The surface this antibody covers has two sides to its chemistry. A helix presents a row of positively charged arginines, and beside it lies a hydrophobic patch formed by side chains from the helix and neighbouring strands. It belongs to an Arm DNA-binding domain-containing protein from Pseudomonas.

The target sequence is: MGTRMPLTALQVKNAAPRERDYGLADGGGLFLWIRAAGGKSWRFRFRLDAKQSHISLGTVDKVTLAQARGGCARFRRRLLRSYYQ

The starting design is an antibody Fv: VH: DVQLQESGPSLVKPSQTLSLTCSVTGDSITSDDWSWIRKFPGNRLEYMGYVGRSGNTYYNPSLKSRISITRDTSKNQYYLDLNSVTTEDTATYYCANDDLDYWGQGTLVTVSA VL: DIVLTQSPATLSVTPGNSVSLSCRASQSILHLLHWYQQKSHESPRLLIKYASTLESGIPSRFSGSGSGTDFTLSINSVETEDFGMYFCQQDMLINGTFGGGTKLEIK

The predicted pose of the binder on its target:
Amino acid sequence: MGTRMPLTALQVKNAAPRERDYGLADGGGLFLWIRAAGGKSWRFRFRLDAKQSHISLGTVDKVTLAQARGGCARFRRRLLRSYYQ
Amino acid sequence: DVQLQESGPSLVKPSQTLSLTCSVTGDSITSDDWSWIRKFPGNRLEYMGYVGRSGNTYYNPSLKSRISITRDTSKNQYYLDLNSVTTEDTATYYCANDDLDYWGQGTLVTVSA
Amino acid sequence: DIVLTQSPATLSVTPGNSVSLSCRASQSILHLLHWYQQKSHESPRLLIKYASTLESGIPSRFSGSGSGTDFTLSINSVETEDFGMYFCQQDMLINGTFGGGTKLEIK
């Protein structure tokens, strides 16, 4: 388990573009992706069949931090169920 | 087995709030996430949102913050409120569990003056 | 946003024949696709979960296949109770979209 602190809503709001695209981790595979061009989106990184994969959970203007966390937890439960069916 | 039942008015006037109740039996409302889905005339289904087991919510952006989903764990019920309705909100409304394998029977709500 | 496109919109079939219904996703949804049946005046009924897993209580003439973007629901030897609407649904994204549906009707 990492020692990273979870994001706050203020950190999400204030995350500014940099020279390159970058990410800020929230924990559990959820991270905020900030494009150099200025857009911000939620991404979830996970492992499937020993390979690392990711999905987009939507942009910050459509999905709040709380919704992204809930969505990530829900997605993880559904993925786990599909694996053990 | 989980059973769900929608209740509420079948007719709502434009600009009013549409309010529905889903009563859940056979499982505690705190053990799952709970959804609202609607079916428009013409057979189009729209996922409206959910209230999660920890009380967190998700709302379809297409509803533009008009939607609120809440719950009352002591009554084992959860609720849909849809504000400022128009005739385009006429639909059959369903409650369902997270996996969408248990559905209520549906309630037709008509929005008309 | 993920768009699910179902085809054909209407499929006419004589009972006893077999059919296949298509659902295509605008981006990969892995195997996180589900199939529902809805008959007139009934609630949707889950048929197939996770692309290919038959839901308990569903007749074995129903089957599902595909992954990624291209999915198929097959009905072997259609029976008269099978006529109605069929929807695919993805739950990879938080907003769980449905396809536009395929109407299965008697030829």

Heavy- and light-chain residues carry the prefixes H: and L:, and target residues have none. Numbering runs sequentially along each chain and follows no antibody scheme. Every structure and outcome here is a prediction, with no binding measurement behind it.

At the start, H:Asp33, H:Asp98, H:Asp99 and L:Asp91 form salt bridges with the row of Arg74, Arg77, Arg78 and Arg81, while light-chain loops rest on Phe46, Leu48, Ile55 and Phe75. Each mutant is built from and compared with the parent, the best design so far.

## Arginine at L:31

What does arginine in place of L:His31 do? It is predicted to be neutral, and the parent stays. Histidine lies against Ser82 and hydrogen bonds to it. Arginine also reaches that residue's backbone but gives up the packing, apparently an even trade.

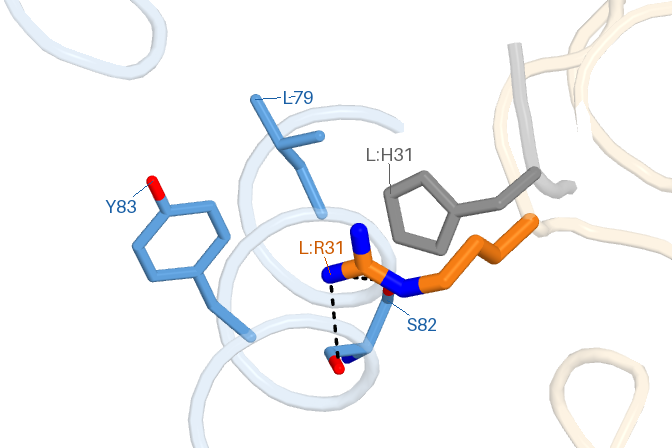
Arginine in place of L:His31 near Leu79, Ser82 and Tyr83, with the old side chain gray, the new one orange and the target blue. Each close-up shows one of several predicted models, with close polar atoms joined by dashes; the text counts only contacts that most of the models share.

## Edits at H:58, H:98 and L:30

How about phenylalanine in place of H:Tyr58, with isoleucine in place of both H:Asp98 and L:Leu30? The mutant underperforms in silico and is dropped. In the parent, these positions meet Gln67, the arginine row and the Phe46–Leu48 pair, respectively. The mutant has no reliably predicted binding mode. Removing the aspartate's salt bridges may contribute, but the edits cannot be separated.

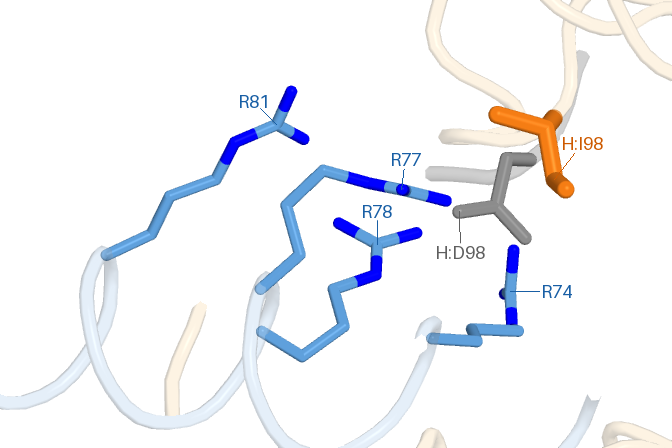
Isoleucine in place of H:Asp98, with Arg74, Arg77, Arg78 and Arg81.

## Lysine at L:50

What follows from lysine in place of L:Tyr50? The edit is predicted to be harmful, so tyrosine stays. Its ring lies across Arg81, Ser82 and Gln85, and it hydrogen bonds to the backbone of Arg78. The mutant's placement is uncertain, but lysine plausibly loses that broad contact while bringing positive charge toward the arginines.

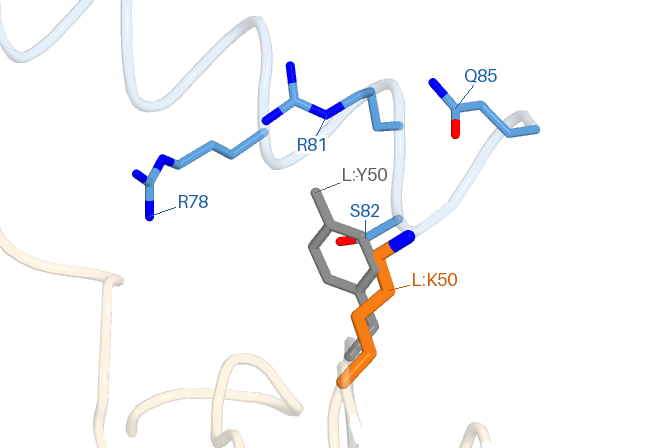
Lysine in place of L:Tyr50, with Arg78, Arg81, Ser82 and Gln85.

## Edits at L:30, L:31 and L:93

What happens with phenylalanine in place of L:Leu30, arginine in place of L:His31 and proline in place of L:Leu93? This mutant outperforms in silico and becomes the parent.

L:Leu93 only grazes the target, whereas proline settles against Ile55, Leu57, Gly71 and Phe75. L:Phe30 keeps Phe46 and exchanges Leu48 for Ile55 and Phe75. L:Arg31 hydrogen bonds to the Ser82 backbone and leans on Tyr83. Since arginine alone is neutral, fuller coverage of the hydrophobic patch is the likely explanation, though this mutant cannot divide the credit.

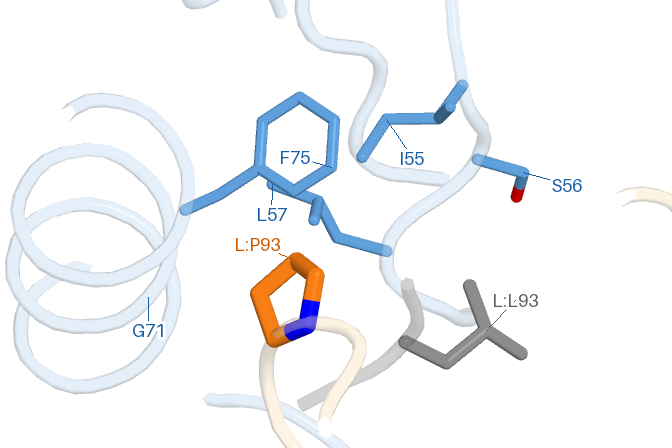
Proline in place of L:Leu93, with Ile55, Ser56, Leu57, Gly71 and Phe75.

## Tryptophan at L:50

How does tryptophan in place of L:Tyr50 fare? It is predicted to be harmless, and the parent is unchanged. Both rings cover Arg81 and Ser82, with tryptophan touching Gln85 where tyrosine touches Arg78. Either aromatic side chain seems able to do this job.

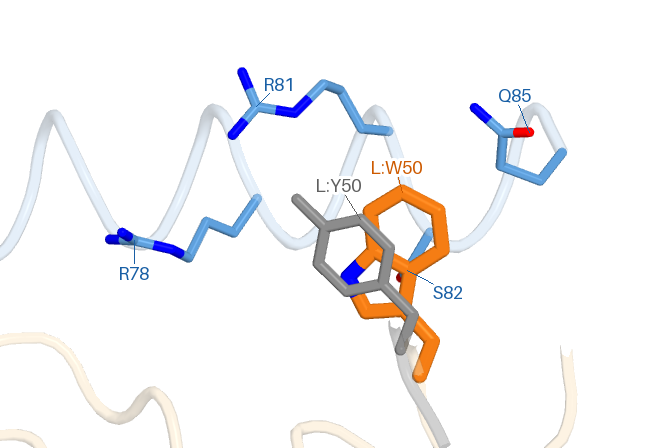
Tryptophan in place of L:Tyr50, with Arg78, Arg81, Ser82 and Gln85.

## Edits at H:98, L:31 and L:50

What about glycine in place of H:Asp98, alanine in place of L:Arg31 and glutamine in place of L:Tyr50? The combination is predicted to be strongly deleterious and is discarded. It removes salt bridges to Arg74 and Arg78, the side chain against Tyr83 and the ring on the helix. These losses may add up, but there is no dependable model of the complex to confirm it.

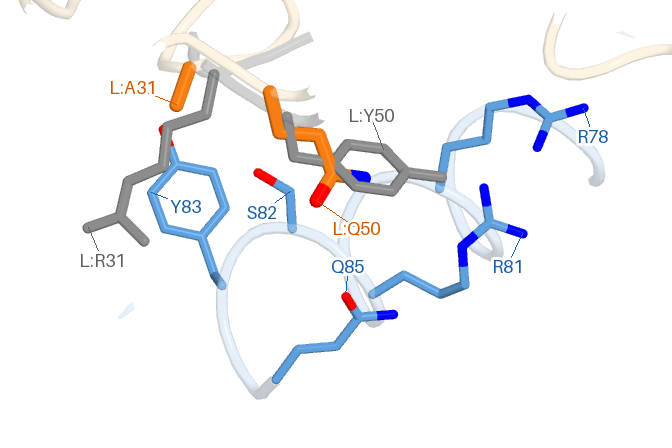
Glutamine in place of L:Tyr50 and alanine in place of L:Arg31, with Arg78, Arg81, Ser82, Tyr83 and Gln85.

## Edits at H:50, H:98 and L:50

What comes of isoleucine in place of H:Tyr50, with tryptophan in place of both H:Asp98 and L:Tyr50? The mutant underperforms in silico and is set aside. H:Ile50 still meets Arg74, and L:Trp50 lies on Arg78, Leu79 and Ser82. H:Trp98 keeps a backbone hydrogen bond to Arg78, but replaces the salt bridges to Arg74 and Arg78 with packing. As L:Trp50 alone is harmless, suspicion falls on the heavy-chain edits.

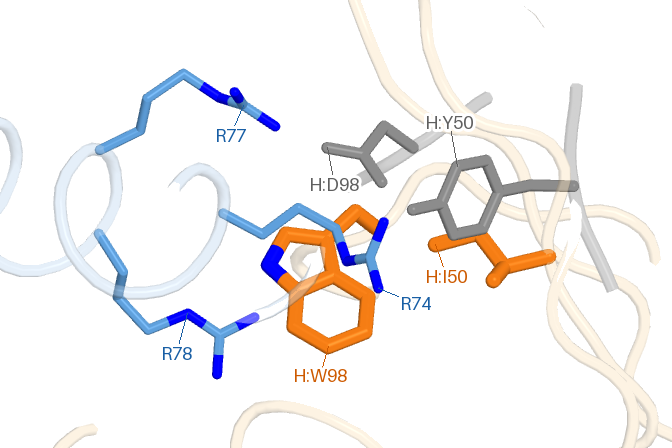
Tryptophan in place of H:Asp98 and isoleucine in place of H:Tyr50, with Arg74, Arg77 and Arg78.

## Proline at L:91

What is the effect of proline in place of L:Asp91? The prediction is neutral, and the edit is not kept. The salt bridge to Arg78 goes, while the packing and backbone hydrogen bond to it remain. Charge appears dispensable here.

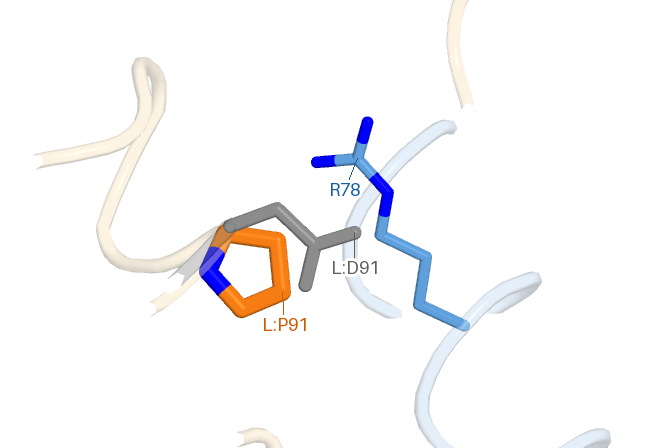
Proline in place of L:Asp91, beside Arg78.

## Aspartate at H:58

How does the design respond to aspartate in place of H:Tyr58? The edit is predicted to be harmless, and the parent stands. Either residue only brushes Gln67. Elsewhere, H:Lys64 gains a hydrogen bond to the Lys62 backbone and L:Ile94 loses touch with Val63.

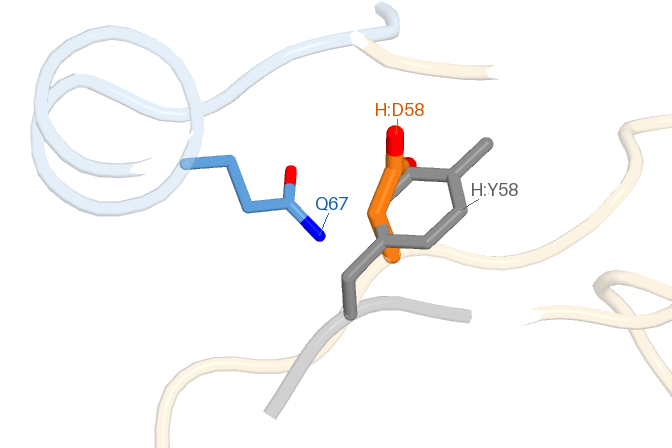
Aspartate in place of H:Tyr58, beside Gln67.

## Lysine at L:31

And lysine in place of L:Arg31? It performs on a par with the parent in silico, so arginine stays. Lysine keeps the contact with Tyr83 without the hydrogen bond to the Ser82 backbone, suggesting that this bond contributes little.

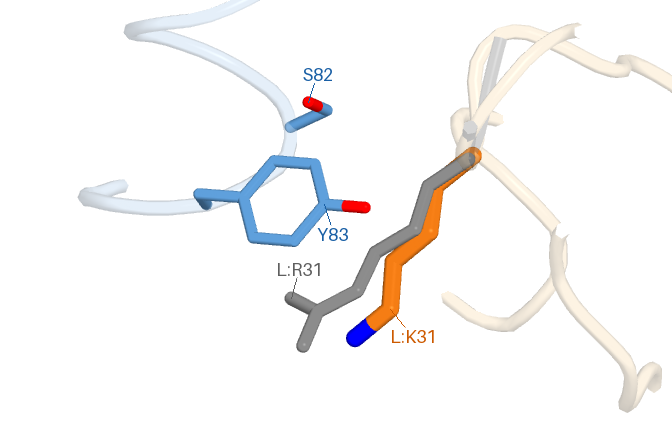
Lysine in place of L:Arg31, with Ser82 and Tyr83.

## Edits at H:33, H:98 and L:53

What results from glutamate in place of H:Asp33, glycine in place of H:Asp98 and asparagine in place of L:Thr53? Together they are predicted to be neutral, and none is carried forward.

Glycine loses the salt bridges to Arg74 and Arg78 but retains the backbone hydrogen bond. The longer H:Glu33 keeps Arg74 and Arg77 and now pairs with Arg78 too, while L:Asn53 turns a faint contact with Gln85 into a hydrogen bond. One acid may be covering for the other.

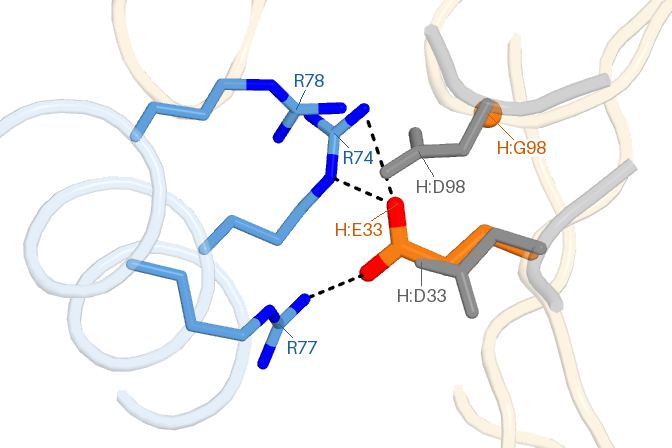
Glutamate in place of H:Asp33 and glycine in place of H:Asp98, with Arg74, Arg77 and Arg78.

## Leucine at L:31

What does leucine in place of L:Arg31 bring? It is predicted to be harmless but is not adopted. Leucine rests on Ser82 and Tyr83 without arginine's hydrogen bond, so this position seems to need neither charge nor polarity.

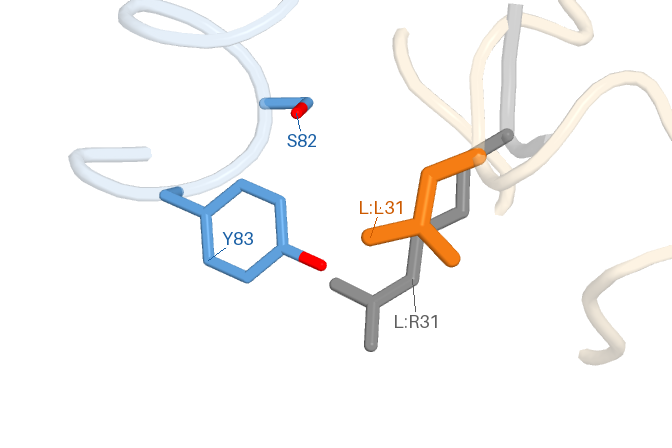
Leucine in place of L:Arg31, with Ser82 and Tyr83.

## Leucine at H:99

How does leucine in place of H:Asp99 compare? In silico it is about level with the parent, which stays. A salt bridge with Arg81 becomes a packing contact. Arginine has a hydrocarbon stem as well as a charged tip, which may explain why either partner serves.

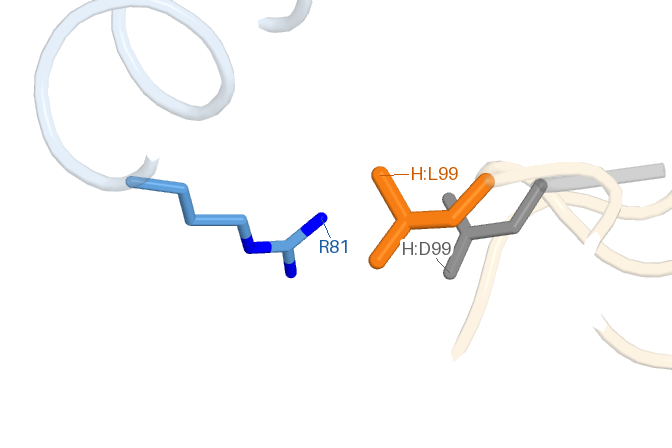
Leucine in place of H:Asp99, beside Arg81.

## Leucine at L:94

What happens with leucine in place of L:Ile94? The edit is predicted to be beneficial, making this mutant the parent. Leucine keeps Leu57 and Val63 and adds Gly71. Elsewhere, the H:Thr57 backbone hydrogen bonds to Gln67 and H:Asp98 pairs with Arg77. Moving the branch one carbon outward may fit better against the helix, where glycine leaves room.

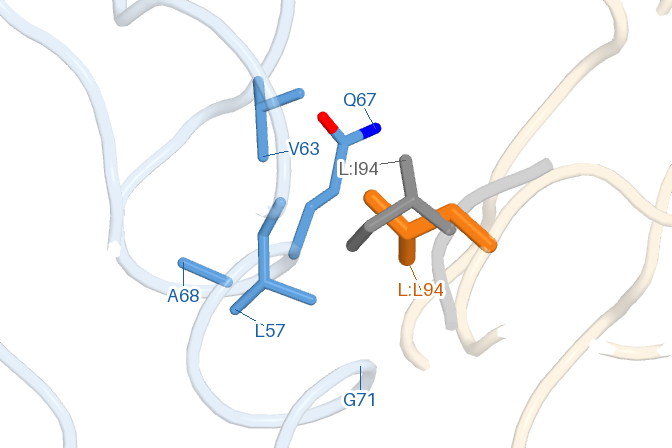
Leucine in place of L:Ile94, with Leu57, Val63, Gln67, Ala68 and Gly71.

## Phenylalanine at L:91

What about phenylalanine in place of L:Asp91? A neutral effect is predicted, leaving the parent as it is. Like proline, phenylalanine preserves the packing and backbone hydrogen bond to Arg78 without the salt bridge. The L:Met92 backbone gains a bond to Arg78, while H:Asp98 loses Arg77.

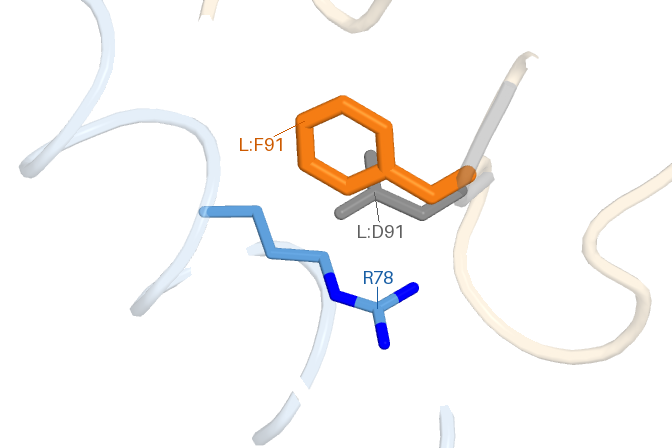
Phenylalanine in place of L:Asp91, beside Arg78.

## Alanine at L:93

How does alanine in place of L:Pro93 fare? It is predicted to be very harmful, and proline stays. Proline contacts Ile55, Leu57, Gly71 and Phe75, and its backbone hydrogen bonds to Arg74. Alanine holds no consistent contact, and L:Phe30 also loses Ile55. The proline ring probably both fills the patch and holds the loop in shape.

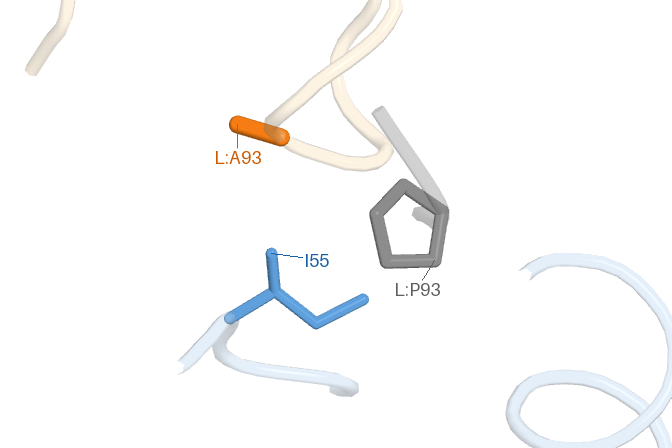
Alanine in place of L:Pro93 near Ile55, with the parent overlaid on the mutant's pose.

## Leucine at L:91

What follows from leucine in place of L:Asp91? It is predicted to be helpful, and the mutant becomes the parent. Leucine gives up the salt bridge to Arg78 but keeps the packing and backbone hydrogen bond. Nearby, H:Asp98 gains a salt bridge to Arg81 and H:Asp99 presses against it, although the like-charged H:Arg53 also draws close.

Proline and phenylalanine make the same direct contacts without a gain, so those contacts do not explain the result. Leucine's shape may let the surrounding loops sit better.

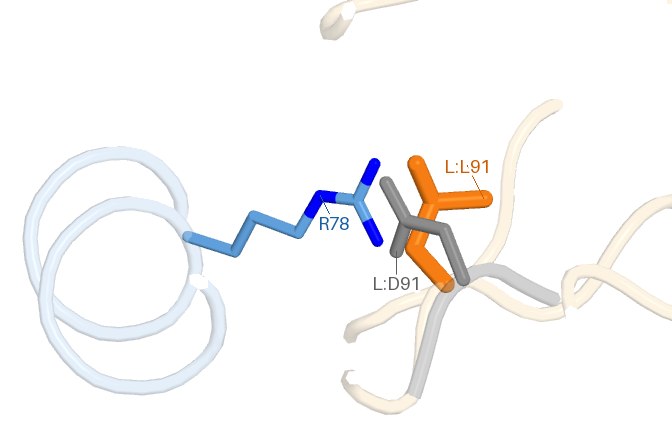
Leucine in place of L:Asp91, beside Arg78.

## Lysine at L:92

What does lysine in place of L:Met92 do? The mutant underperforms by a wide margin in silico and is rejected. Both side chains lie on Ile55 and Phe75, and Arg74 even gains hydrogen bonds from H:Tyr47 and the L:Leu94 backbone, so the contacts alone do not account for the drop. A likely cost is stripping water from a charged group against hydrophobic residues.

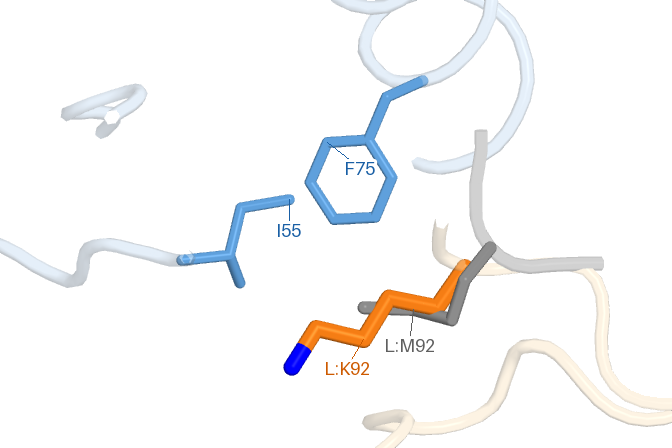
Lysine in place of L:Met92, with Ile55 and Phe75.

## The resulting design

The best design is the parent that gains leucine in place of L:Asp91. It also carries L:Phe30, L:Arg31, L:Pro93 and L:Leu94, with the heavy chain unchanged. It far outperforms the starting design in silico, and its interface is predicted with confidence.

Its sequence is: VH: DVQLQESGPSLVKPSQTLSLTCSVTGDSITSDDWSWIRKFPGNRLEYMGYVGRSGNTYYNPSLKSRISITRDTSKNQYYLDLNSVTTEDTATYYCANDDLDYWGQGTLVTVSA VL: DIVLTQSPATLSVTPGNSVSLSCRASQSIFRLLHWYQQKSHESPRLLIKYASTLESGIPSRFSGSGSGTDFTLSINSVETEDFGMYFCQQLMPLNGTFGGGTKLEIK

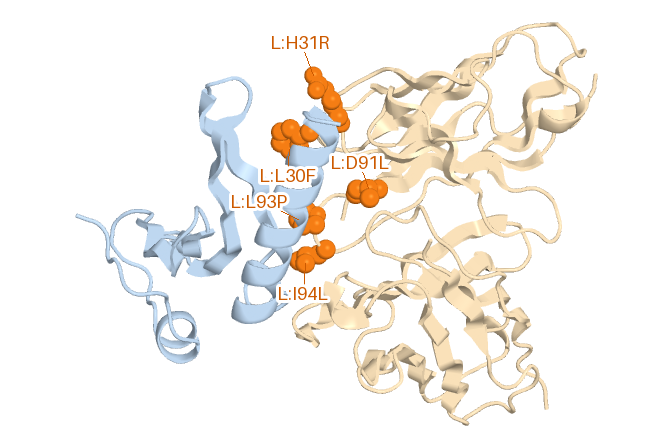
The whole final complex, with the target pale blue, the binder pale orange and the side chains that differ from the start as orange spheres.

## What this target wants

The predictions favor closely fitted, nonpolar side chains over the patch around Ile55, Leu57 and Phe75. Single edits support proline at L:93, methionine at L:92 and leucine at L:94. Phenylalanine at L:30 extends the coverage, though it is never tested alone.

Along the arginine row, they favor a mixture of acids and packing. Acids at H:33 and H:98 supply salt bridges, leucine at L:91 rests against Arg78, and an aromatic ring at L:50 lies on the helix. Not every salt bridge is needed, since H:99 accepts leucine, and L:31 and H:58 also tolerate quite different side chains.

The edits to avoid, by these predictions, are lysine at L:50 or L:92 and alanine at L:93. Removing the acid at H:98 also calls for caution, as it is tolerated only in the mutant where glutamate at H:33 reaches Arg78.